The target was the beta subunit of an aromatic-ring-hydroxylating dioxygenase from Psychrobacter.

Target sequence: MSNDIYVSVSAFIDYENDLLDAKQYDQWLPLWQADGVYVVPIDTSDDDYVSRLNYAYDDADMRRMRVARLMSGESVSVESNGGTIRLTSRLRVNETENNIIEARCALLINESRLGVLKQYVANIDYKLVPNGDSFVIKQKVVKLINAEDYLRTISYIL

Starting nanobody, numbered sequentially along the chain: QVQLQESGGGLVQAGGSLRLSCAVSGSTSDIYRMGWYRQAPGKQREFVASIISGGKTYYRDSVKGRFTISRDNAKNTVYLQMNSLKPEDTAVYYCNAAVWDGIGFFIAGFYWGQGTQVTVSS

All structures and binding effects described here came from computation rather than measurement.

The first design combined Y58L with F110R. Binder Y58 had hydrogen-bonded to target D59, while F110, in CDR3, had rested against target I42, L53 and Y55. Predicted binding was weaker, and the starting nanobody remained the working design. No reliable pose emerged, but losing a hydroxyl and placing a charge on a hydrophobic patch were both plausible costs.

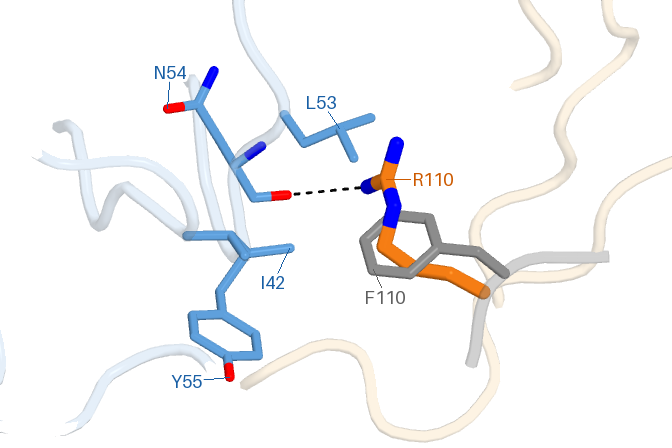
F110R is shown with target I42, L53, N54 and Y55, with the old side chain gray, the new one orange and the target's residues blue. The close-ups each come from a single predicted structure, whose polar contacts are dashed; only those that persist from model to model count as bonds in the text.

F110M was next paired with W100E, which replaced a tryptophan lying against target M62, R66 and R69. Predicted affinity fell. The binding mode was uncertain; glutamate might complement the arginines, but probably could not replace the broad indole surface.

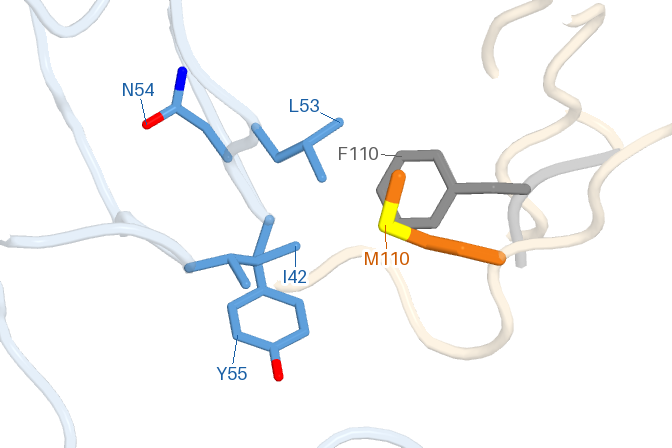
F110M is shown beside target I42, L53 and Y55.

Another design carried K56R, Y58M, D101H and F110V. Binder K56 and Y58 had engaged target D59 through a salt bridge and a hydrogen bond, D101 had grazed target R152, and F110 had covered the I42 patch. It scored below the working design. Without a dependable pose, no single mutation could be blamed.

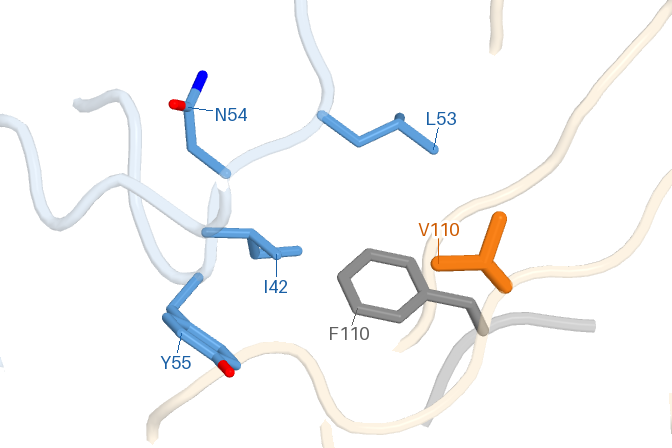
F110V appears with target I42, L53 and Y55.

D30Y, W100E, D101L and F105L were then introduced together. The aspartates had only brushed target R69 and R152, whereas W100 lay on the helix bearing R69, and F105 contacted target R66, L70 and I154 through I157. The predicted effect was negative. The pose was unresolved, although removing both aromatic rings may have sacrificed too much packing.

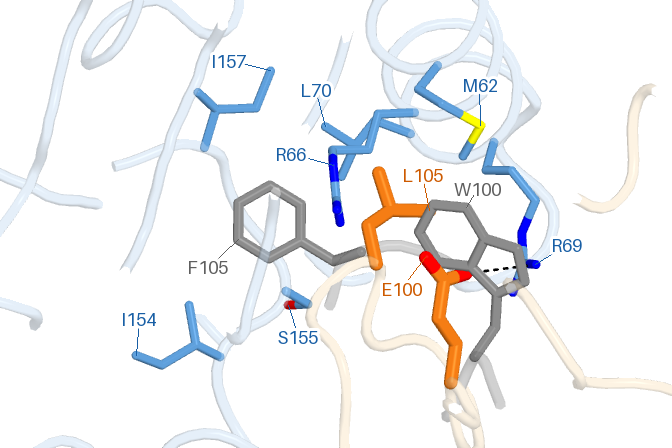
F105L and W100E are drawn with target M62, R66, R69, L70 and I154.

The next design combined S29A, I103T, G104P and F105P. Binder S29 had no stable contact, I103 skimmed target S75 and V76, G104 skimmed R69, and the F105 backbone hydrogen-bonded to R66. Predicted binding weakened. No trustworthy pose was obtained, but consecutive prolines could have restricted the shape of CDR3.

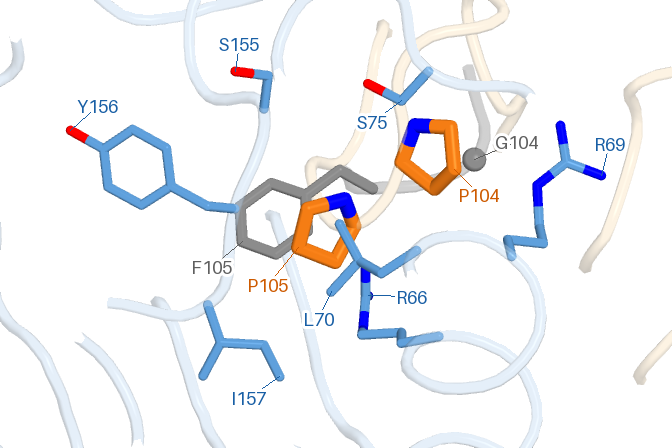
F105P and G104P are shown near target R66, R69 and L70.

I107P and F110S altered two binder residues that both leaned on target Y55. Predicted affinity fell sharply, leaving the starting sequence as the working design. The complex could not be placed confidently; serine presumably left the hydrophobic patch exposed, while proline removed a backbone hydrogen-bond donor.

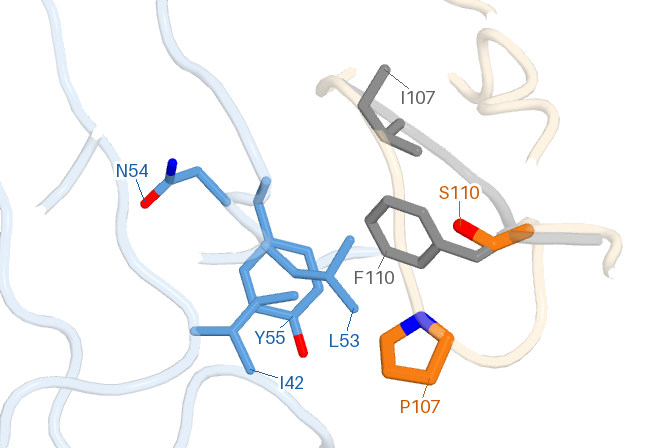
I107P and F110S, laid onto the earlier design's pose, appear with target I42, L53 and Y55.

D101L and I103G changed CDR3 residues that made only glancing contact, the former with target R152 and the latter with S75 and V76. This design scored above the start and became the working design. L101 packed against target L151, and G103 formed a main-chain hydrogen bond with V76. Binder Q44 also gained a hydrogen bond to target R52, while Y32 lost its bond to D58. Glycine may have let the loop approach more closely, though neither mutation was tested alone.

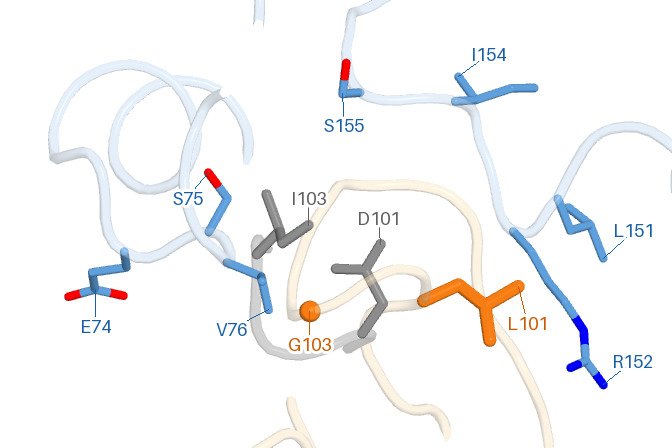
I103G and D101L are shown with target S75, V76, L151 and R152.

I52L and F110L followed, replacing the CDR2 residue on target M62 and the ring on I42, L53 and Y55. The predicted effect was negative. In a shifted pose, L52 still reached M62, but L110 retained only L53, and binder Y58 lost target D59. Leucine was probably too small to span the patch.

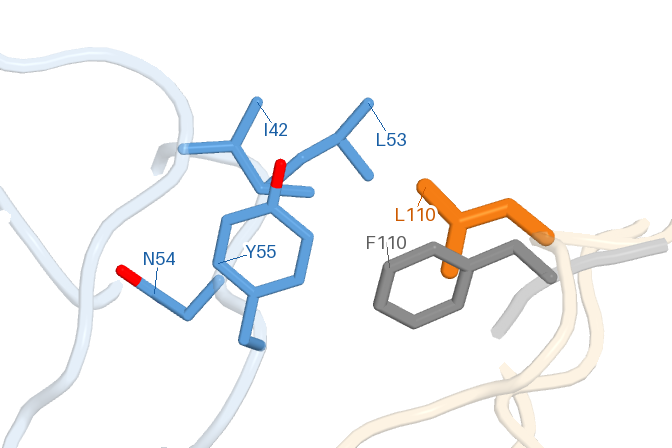
F110L is drawn with target I42, L53 and Y55.

G103P and F105D replaced the glycine bonded to target V76 and a ring that now contacted L70, S75, I154 and S155. Predicted affinity dropped. P103 traded the V76 bond for one to S75, and D105 formed a salt bridge with target R69. That charge pair apparently did not offset a stiffer loop or the cost of desolvating a carboxylate.

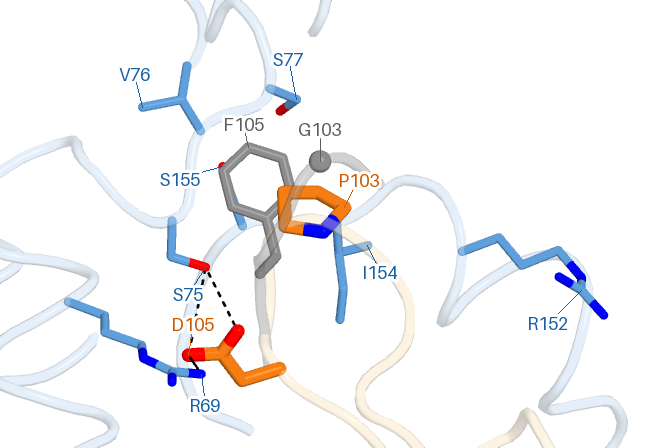
F105D and G103P appear among target R69, S75, V76 and I154.

A further design contained Y32H, G103L, G104A and F110M. Binder Y32 had touched target M62 and M65, the glycines had hydrogen-bonded to V76 and R69, and F110 occupied its usual patch. It scored below the working design. The pose moved, H32 kept only M62, and M110 left the patch. L103 and A104 packed against the target but lacked the glycines' hydrogen bonds, suggesting that added bulk was a poor exchange.

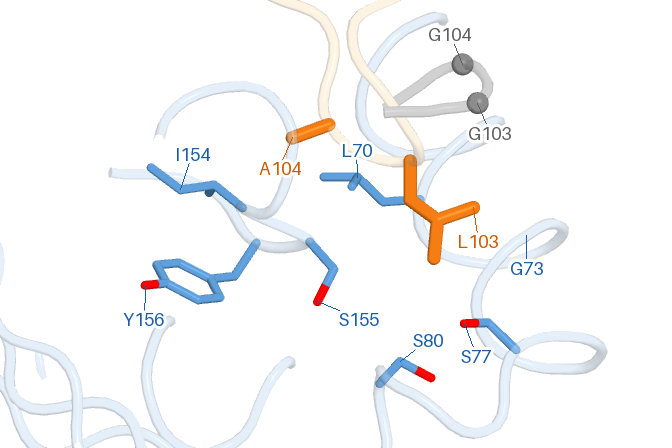
G103L and G104A are shown near target G73, I154 and S155, with the old binder laid onto the new pose.

D30L and F110Y modified a marginal contact with target R69 and the ring on I42, L53 and Y55. Predicted binding was weaker. L30 remained peripheral, while Y110 hydrogen-bonded to the target N54 backbone but lost Y55, and binder W112 lost target L53. Accommodating the hydroxyl may have disturbed the surrounding packing.

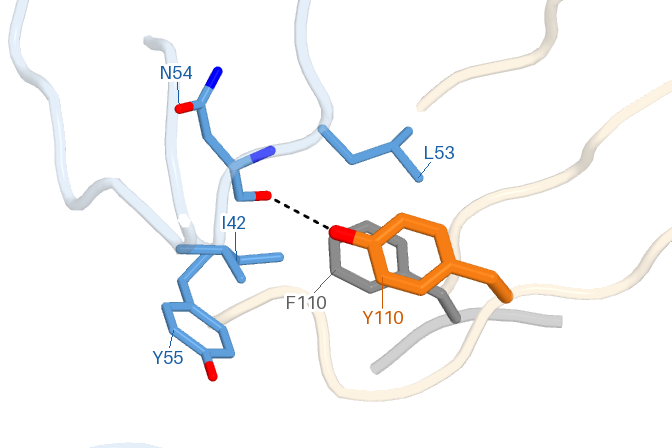
F110Y is shown with target I42, L53, N54 and Y55.

L101N, G102E, F105G and I107V then remodelled CDR3. L101 had contacted target L151, G102 had grazed V76, F105 had lain between L70 and I154, and I107 had touched Y55 and L151. Predicted affinity rose, and all four mutations passed into the working design. N101 met target R152 and E102 stayed peripheral. The G105 backbone hydrogen-bonded to target R66 and I154, and that of V107 to Y55. Binder Y32 bonded to target Y57 and D58, although K56 and Y58 lost their polar links to D59. Smaller side chains may have let the main chain settle against the target, making the F105 ring dispensable in this setting.

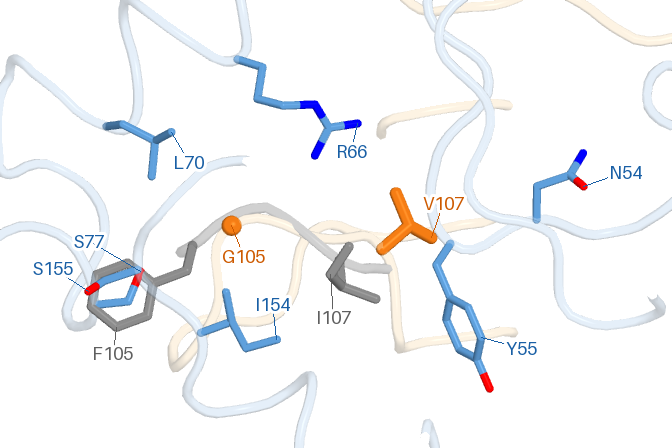
F105G and I107V are drawn with target Y55, R66, L70 and I154.

E102W and V107W replaced a glutamate at the fringe of target R69 and V76 and the valine bonded to Y55. The design scored below its parent. Both tryptophans packed extensively, W102 around target Y55 and R152, and W107 among V40, A56, L151 and I154. However, the pose shifted, and the main-chain bond to Y55 and the hydrogen bonds of binder Y32 disappeared. The bulk seemed to displace a better arrangement.

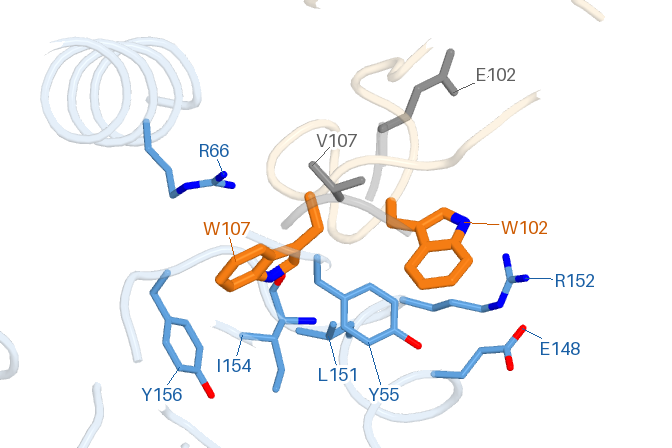
V107W and E102W appear with target Y55, L151, R152 and I154.

G54R, N101Y, G104L and F110W each enlarged a binder residue. G54 had skirted target D61 and M62, N101 had contacted R152, G104 had sat loosely near R69 and I154, and F110 had covered I42 and L53. The predicted effect was strongly negative. R54 made no salt bridge with D61, Y101 stayed on R152, L104 pressed against target residues 152 to 155, and W110 added N54. These contacts did not explain so large a loss, although strain in the loop was possible.

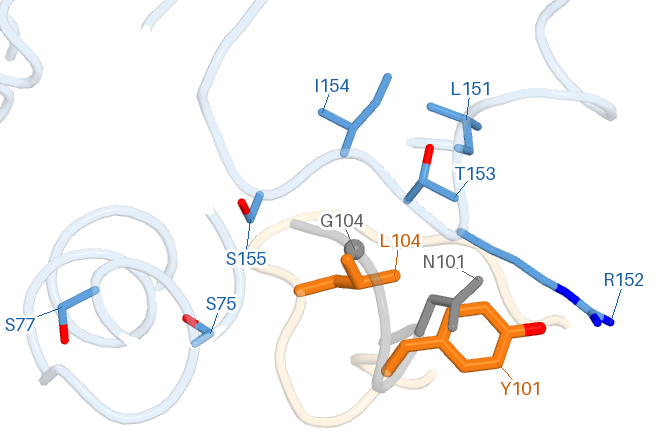
G104L and N101Y are shown against target R152, T153, I154 and S155.

I52Y and G54N changed CDR2, where I52 had rested on target M62 and G54 had scarcely reached D61 and M62. Predicted binding was much stronger, and both mutations were kept. Y52 packed against target Y57, while binder N54 hydrogen-bonded to target D59 and contacted D61 and M62. Binder F110 also regained target Y55. The pair probably worked by adding aromatic packing and a neutral donor for the acidic surface while keeping M62 covered.

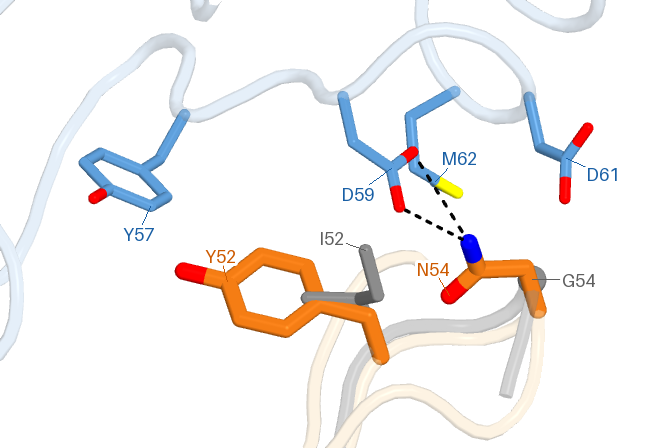
G54N and I52Y are drawn with target Y57, D59, D61 and M62.

This design was the best overall, with a confidently modelled interface and predicted binding far stronger than at the start. It carried I52Y, G54N, D101N, G102E, I103G, F105G and I107V.

Final sequence: QVQLQESGGGLVQAGGSLRLSCAVSGSTSDIYRMGWYRQAPGKQREFVASIYSNGKTYYRDSVKGRFTISRDNAKNTVYLQMNSLKPEDTAVYYCNAAVWNEGGGFVAGFYWGQGTQVTVSS

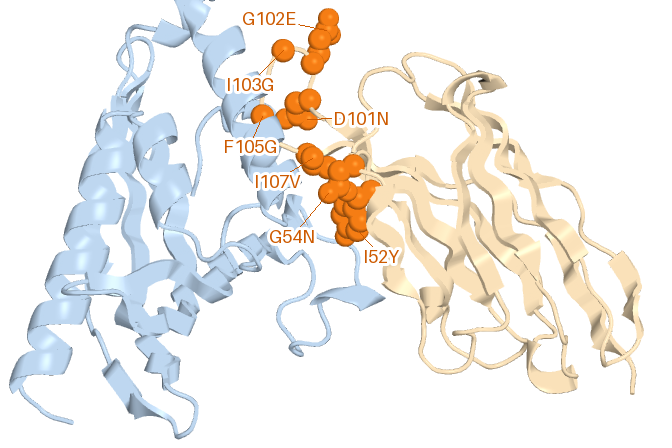
The final complex shows the target in pale blue, the binder in pale orange and the side chains that differ from the start as orange spheres.

Overall, the predictions favored aromatic binder residues on the target's hydrophobic surfaces: F110 on I42 and Y55, Y37 and W112 on L53, F47 on V50 and S51, F106 on L151 and I154, and W100 along R66 and R69. Every design that replaced F110 or W100 scored lower, though always alongside other mutations. At target Y57, D58 and D59, the predictions favored binder tyrosines at 32, 52 and 58 and an asparagine at 54.

Within CDR3, they favored asparagine at 101, glycines at 103 to 105 and a compact valine at 107, with the binder's main chain hydrogen-bonding to target R66 and R69. They argued against prolines or added bulk at 103 to 105 and 107, and against acidic residues at 100 or 105, despite the nearby target arginines.